Mutations in a minibinder designed against FlbT

The target was the flagellar biosynthesis repressor FlbT from an unclassified Tardiphaga.

Target sequence: MPLKMTLEPQEWFMVGDTKVVNIWNEKAKLRIDGAAPILRQAHTMSEQDTDTPAKRVYLAVQLLYLGMTSNPEKYFILVESLLKENPAAGDTVRKANEQVAAGSYYGALREYRKIIEPRTALDIGG

Starting binder sequence: EKRYRFLIIIEIDGEPTYILIEVDDDDGEYTGHVLTEEEAERVKKSPKGKNPNVVIRADAIEGLAAEIKKARRKRAR

The predicted pose of the binder on its target:
Amino acid sequence: MPLKMTLEPQEWFMVGDTKVVNIWNEKAKLRIDGAAPILRQAHTMSEQDTDTPAKRVYLAVQLLYLGMTSNPEKYFILVESLLKENPAAGDTVRKANEQVAAGSYYGALREYRKIIEPRTALDIGG
Amino acid sequence: EKRYRFLIIIEIDGEPTYILIEVDDDDGEYTGHVLTEEEAERVKKSPKGKNPNVVIRADAIEGLAAEIKKARRKRAR
């Protein structure tokens, strides 16, 4: 099933190490298929925004997912820092490590989003 | 004869390349045309067709990116 996305003007997504930006003056409705790794702007971590250990781990997985690196050594170093600062992340790290070992990097990104994006404000009420 | 168009930037290592994508209304086939920045500005000022509903294959984007990278390496002298 192809990936469906809507790109507003100036919105972008990654295909591997390549950024694709909609510079038209209208939204574009895209269906994207194929094997290349795709990452939407909303799920892409910028290096300047990595102000927590979880975000630094997320970025390390992102580089593996997009094929910008093939070496997971930095990921494991950053995971040690995450567990030291946030021991409650243990289950998340365990699940993500299984996926990294299997080369299923997108699944690892989803796991770390759970602790970067905690439950929505709707769960708190409003 | 009816074609939908939209304009994108493909950015590799911070360097943009402007691509005009034209989509055939009949079967969703498309072509990408590399433009200069000046040509891209002209296209934006002369709108043809709107609201593109297009199927883009990731391998076509990867192919364009590979061609751009190859052309840049040939110019790295």
């Amino acid at each position: 099933m192809p990936l469906k996305m809507t790109l507003e003007p100036q919105e972008w997504f990654m295909v591997g190490d390549t950024k694709v930006v909609n510079i038209w003056n209208e939204k574009a409705k895209l269906r994207i298929d194929g094997a290349a790794p795709i990452l939407r702007q909303a799920h892409t971590m910028s290096e300047q925004d990595t102000d927590t250990p979880a975000k630094r781990v997320y970025l390390a997985v992102q580089l593996l997912y997009l094929g910008m690196t093939s070496n997971p050594e930095k990921y494991f170093i950053l995971v040690e820092s995450l567990l030291k600062e946030n021991p409650a992340a243990g289950d998340t790290v365990r699940k993500a490590n299984e996926q990294v070992a299997a080369g299923s990097y997108y699944g690892a990104l989803r796991e770390y989003r759970k602790i970067i994006e905690p439950r929505t404000a709707l769960d708190i009420g409003g | 004869e009816k074609r939908y168009r939209f304009l994108i930037i493909i950015e590799i290592d911070g360097e943009p390349t402007y691509i005009l994508i034209e989509v055939d209304d009949d079967d969703g086939e498309y072509t990408g045309h590399v433009l200069t920045e000046e040509e891209a500005e002209r296209v934006k000022k002369s709108p043809k067709g709107k609201n593109p509903n297009v199927v883009i294959r990731a391998d076509a984007i990867e192919g364009l990116a590979a061609e751009i990278k190859k052309a840049r390496r040939k110019r790295a002298r």

Every structure and outcome here was predicted by computation, and none was measured.

The first variant changed the binder's Glu11, Tyr18 and Lys44 all to Arg, and was predicted to destabilize the complex. No reliable pose emerged. Glu11, in strand 1, had formed a salt bridge with target Lys19, which arginine would probably repel. Tyr18 and Lys44 had rested against target Ile23 and Trp24, respectively, so their replacement may also have mattered.

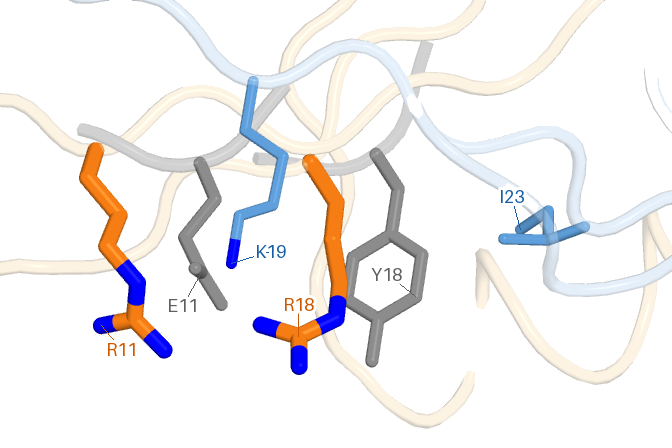
Glu11 to Arg and Tyr18 to Arg, with old side chains in gray, new ones in orange, and target Lys19 and Ile23 in blue. Each close-up shows one of several predicted models, with close polar atoms joined by dashes; the description keeps to bonds found in a majority of the models.

For Lys44 to Phe with Val55 to Asp, the predicted effect was negative. Originally, Lys44 in binder helix 1 lay against target Trp24, and Val55 in strand 4 grazed target Arg31. Aromatic stacking and a salt bridge were chemically plausible, but the binder could not be placed with confidence, leaving the result unexplained.

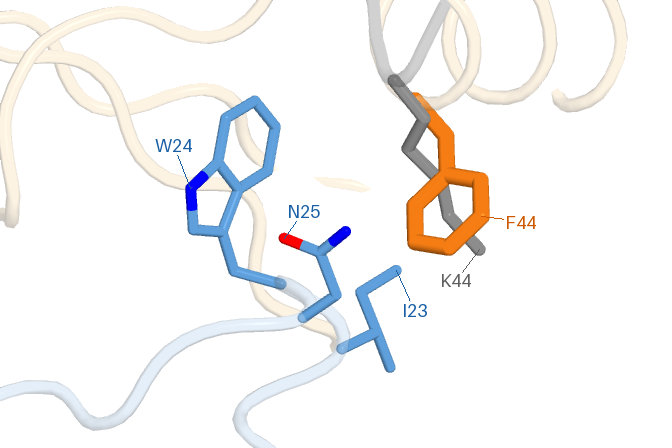
Lys44 to Phe beside target Ile23, Trp24 and Asn25.

Glu62 to Gln and Ala65 to Phe, both in binder helix 2, were predicted to be tolerated. Gln62 still met target Val15 and Ala36, while the larger Phe65 reached target Val20 as well as Thr18. Losses elsewhere, including the backbone hydrogen bond from binder Glu11 to target Lys19, may have offset that gain.

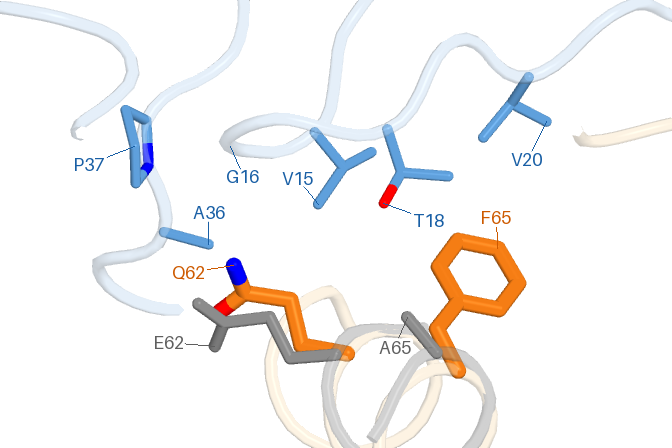
Glu62 to Gln and Ala65 to Phe near target Val15, Thr18, Val20 and Ala36.

On its own, Ile10 to Ser was predicted to be damaging. This strand 1 isoleucine had only brushed target Thr18 and Lys19, yet without it the pose became uncertain. A small polar side chain may have given too little support to the binder's fold or its pairing strand.

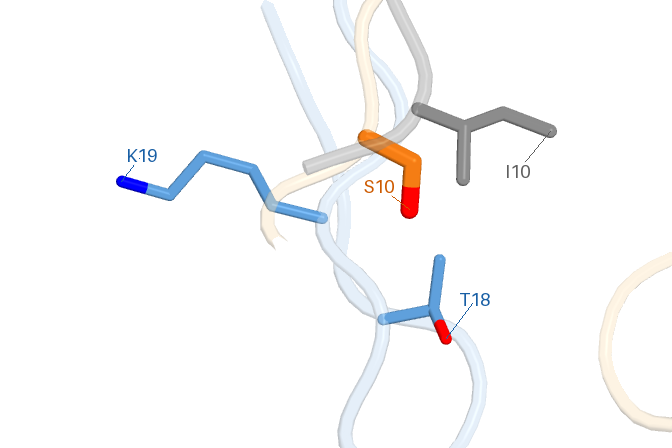
Ile10 to Ser with target Thr18 and Lys19.

Combining Ile8 to Tyr with Glu11 to Arg was predicted to destabilize the complex. Binder Ile8 had nestled against target Val20 and Val21, where tyrosine may have been too bulky, and Arg11 again removed the acidic partner of target Lys19. There was no dependable structure to test either explanation.

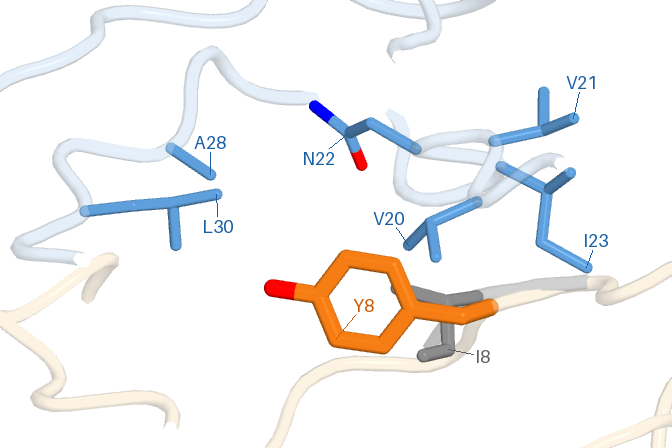
Ile8 to Tyr among target Val20, Val21 and Leu30.

Val55 to Glu, Arg57 to Ser and Glu67 to Arg together had a neutral predicted effect. Glu55 leaned more fully on target Arg31, position 57 still only skimmed target Asp33, and position 67 made no lasting contact. Binder Asp59 gained a hydrogen bond to the backbone of target Ala35, without net benefit.

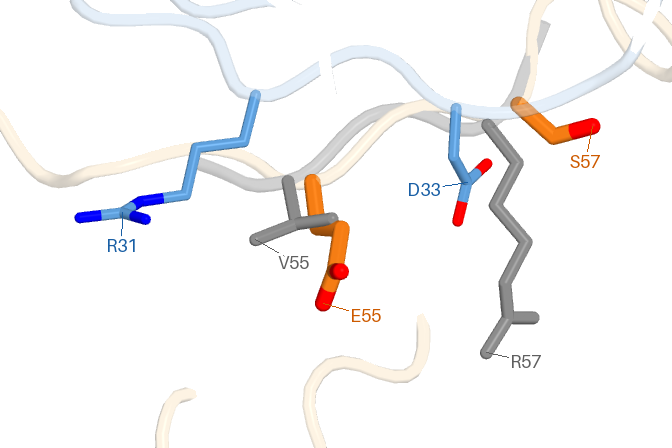
Val55 to Glu and Arg57 to Ser opposite target Arg31 and Asp33.

The pair Ile8 to Glu and Ile9 to Leu was predicted to be damaging, so the starting sequence remained the best design so far. The two isoleucines had covered target Val20, Val21 and Ile23. Burying a charge on that hydrophobic stretch was a likely cost, although the pose was unresolved and Leu9 was never tried alone.

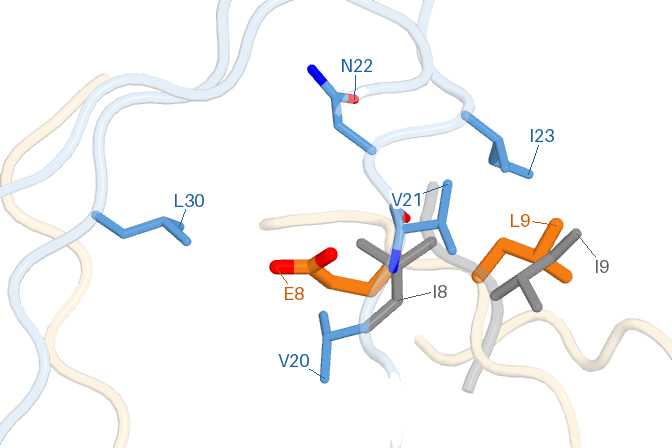
Ile8 to Glu and Ile9 to Leu along target Val20, Val21 and Ile23.

Ile8 to Val with Lys69 to Arg was predicted to stabilize the complex, and this became the best design so far. Val8 retained the contacts with target Val20 and Val21, and Arg69, in helix 2, kept the salt bridge to target Asp17. Valine may have fitted more easily, but the unchanged contacts did not show which mutation helped.

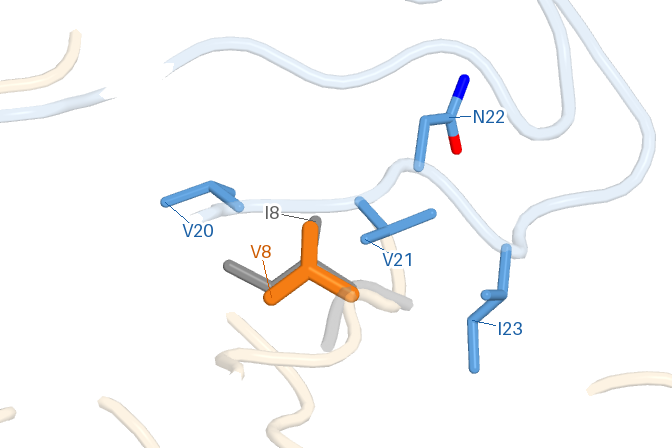
Ile8 to Val against target Val20 and Val21.

Adding Asn51 to Glu, Arg57 to Ser and Glu62 to Leu was predicted to be advantageous, and all three were carried forward. In a binder loop, Glu51 made a new contact with target Lys27, despite the like charge of target Glu26 nearby. Leu62 took over the hydrophobic site at target Val15 and Ala36. Ser57 hardly touched the target, but binder Ala58 reached target Ile38 and binder Asp59 again bonded to target Ala35.

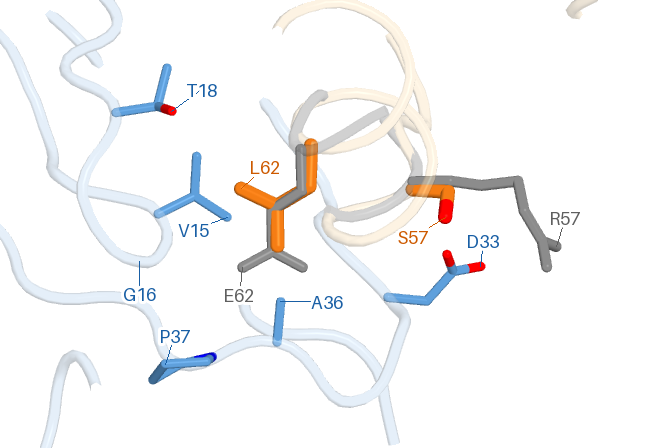
Glu62 to Leu and Arg57 to Ser near target Val15, Asp33 and Ala36.

The predicted effect of Lys44 to Glu with Ser57 to His was strongly negative. In the best design so far, Lys44 made a hydrogen bond involving backbone with target Asn25, and Ser57 lay at the fringe of target Asp33. The variant had no trustworthy pose, so any role for the charge reversal remained conjecture.

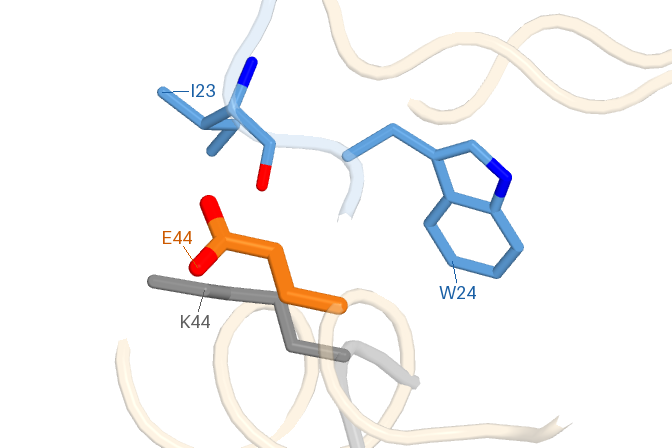
Lys44 to Glu near target Ile23 and Trp24, with the variant laid onto the earlier design's pose.

Reverting Leu62 to Glu was predicted to be tolerated, and leucine stayed. Both side chains lay against target Val15 and Ala36, glutamate presumably through its nonpolar stem. This suggested that Leu62 alone had not driven the earlier improvement.

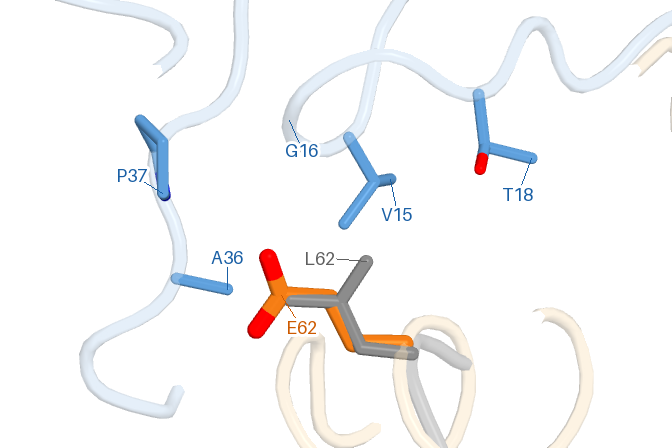
Leu62 to Glu beside target Val15 and Ala36.

Together, Phe6 to Leu, Ser57 to Arg and Leu62 to Glu were predicted to destabilize the complex. Phe6, in strand 1, had pressed against target Trp24, which the smaller leucine scarcely reached. Position 62 loosened from target Val15 and Ala36, and binder Asp59 lost its bond to target Ala35, so either region could have been responsible.

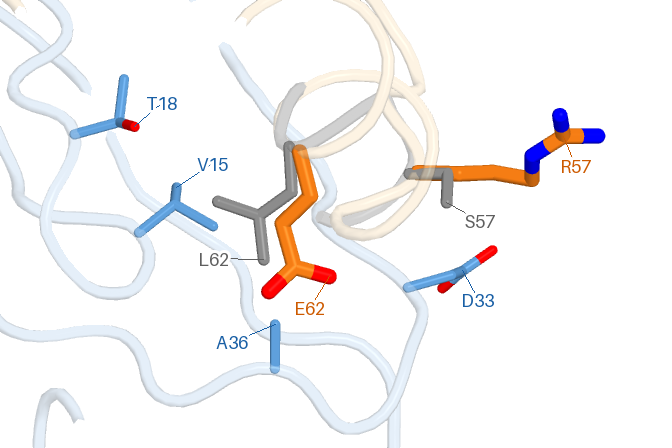
Leu62 to Glu and Ser57 to Arg with target Val15, Asp33 and Ala36.

Ile56 to Leu, in binder strand 4, was predicted to be neutral and was not kept. Leucine added contact with target Leu30 and preserved the backbone hydrogen bonds to target Arg31 and Asp33. Strand pairing apparently accommodated either hydrophobic shape.

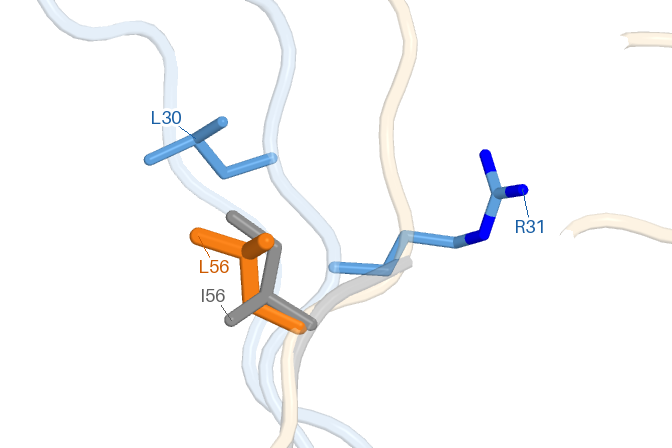
Ile56 to Leu next to target Leu30 and Arg31.

A variant carrying Glu11 to Leu, Tyr18 to His and Ser57 to Trp was predicted to be severely damaging. Leu11 kept the backbone bond to target Lys19 but lost the salt bridge, and His18, in strand 2, largely lost contact with target Ile23. Trp57 settled against target Asp33 without rescuing the design. The missing charge pair was a plausible cause, though not an isolated one.

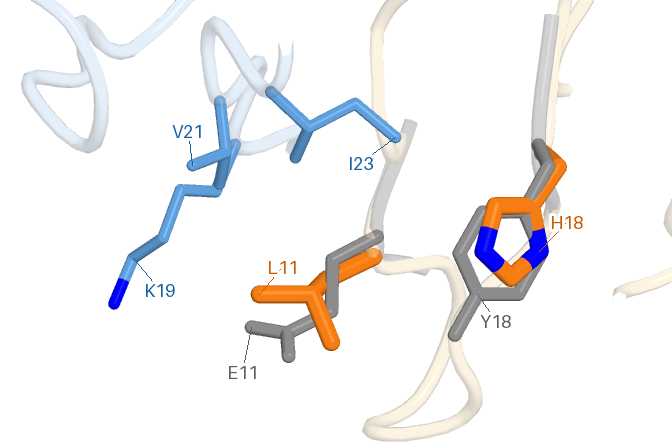
Glu11 to Leu and Tyr18 to His facing target Lys19, Val21 and Ile23.

For Ile10 to Leu alone, the predicted effect was positive, giving a new best design so far. Where isoleucine had made only glancing contact, leucine sat firmly against target Thr18 and Val20, and binder Ile61 also reached that valine. Branching farther from the backbone probably let leucine fill this hydrophobic space better.

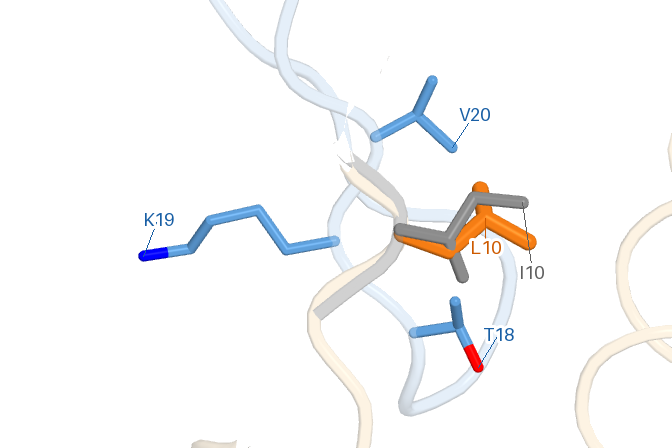
Ile10 to Leu with target Thr18, Lys19 and Val20.

Leu10 to Val, Glu51 to Leu and Pro52 to Lys were jointly predicted to destabilize the complex greatly. Val10 fell short of target Val20. Lys52 gave up proline's contacts with target Trp24 and Ala28 and its backbone bond to target Lys29. Although Leu51 took up those two contacts, binder Arg5 and Leu7 lost their hydrogen bonds to target Trp24. Proline's rigidity may have helped organize this region.

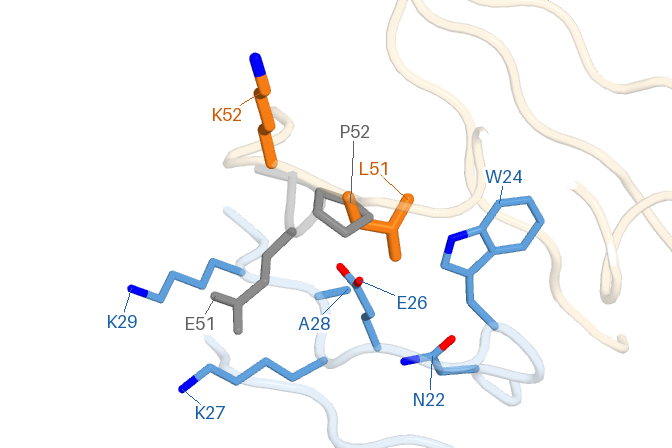
Glu51 to Leu and Pro52 to Lys near target Trp24, Ala28 and Lys29.

Phe6 to Leu with Asn53 to Glu was predicted to be damaging. Glu53, in strand 4, gained a salt bridge to target Arg31, but Leu6 only grazed target Asn22, Ala28 and Leu30, which phenylalanine had covered. Losing the ring probably outweighed the new charge pair.

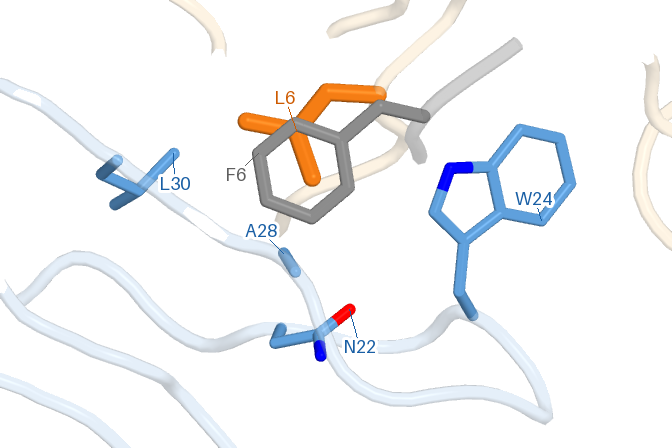
Phe6 to Leu among target Asn22, Trp24, Ala28 and Leu30.

Asp59 to Glu, in binder helix 2, was predicted to be tolerated but was not adopted. Either acid touched target Gly34 and hydrogen bonded to the backbone of target Ala35 and Ala36, so the extra length seemed to offer nothing.

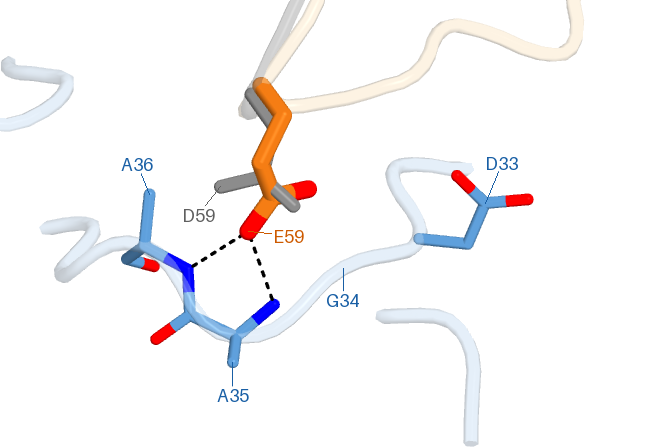
Asp59 to Glu beside target Gly34, Ala35 and Ala36.

The best design overall combined Ile8 to Val, Ile10 to Leu, Asn51 to Glu, Arg57 to Ser, Glu62 to Leu and Lys69 to Arg. Its predicted advantage over the start was large, and its interface was modelled with confidence.

Final binder sequence: EKRYRFLVILEIDGEPTYILIEVDDDDGEYTGHVLTEEEAERVKKSPKGKEPNVVISADAILGLAAEIRKARRKRAR

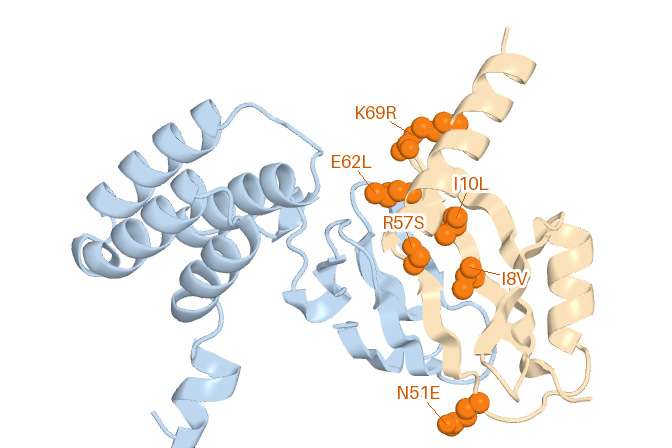
The final complex, with the target in pale blue, the binder in pale orange and side chains that differ from the start as orange spheres.

The predictions favored a binder that paired backbones with two stretches of FlbT: strand 1 along target Lys19 to Trp24, and binder residues 52 to 58 along target Lys29 to Asp33. On strand 1, they favored an aromatic ring at position 6, a compact hydrophobic residue at 8, leucine at 10 to reach target Val20, and an acid at 11 facing target Lys19. The favored binder also kept Tyr18 against target Ile23, Lys44 in helix 1 and Pro52 against target Trp24. Its helix 2 supplied an acid at 59 for the target's loop backbone and a base at 69 for target Asp17, while binder positions 56 and 62 allowed some variation.

The predictions disfavored serine at binder position 10, along with variants that put bulk or charge at 8, shrank Phe6, or replaced Glu11, Tyr18, Lys44 or Pro52. Among these, only the effect at position 10 was isolated by single mutations, so the rest remained inferences from combined changes.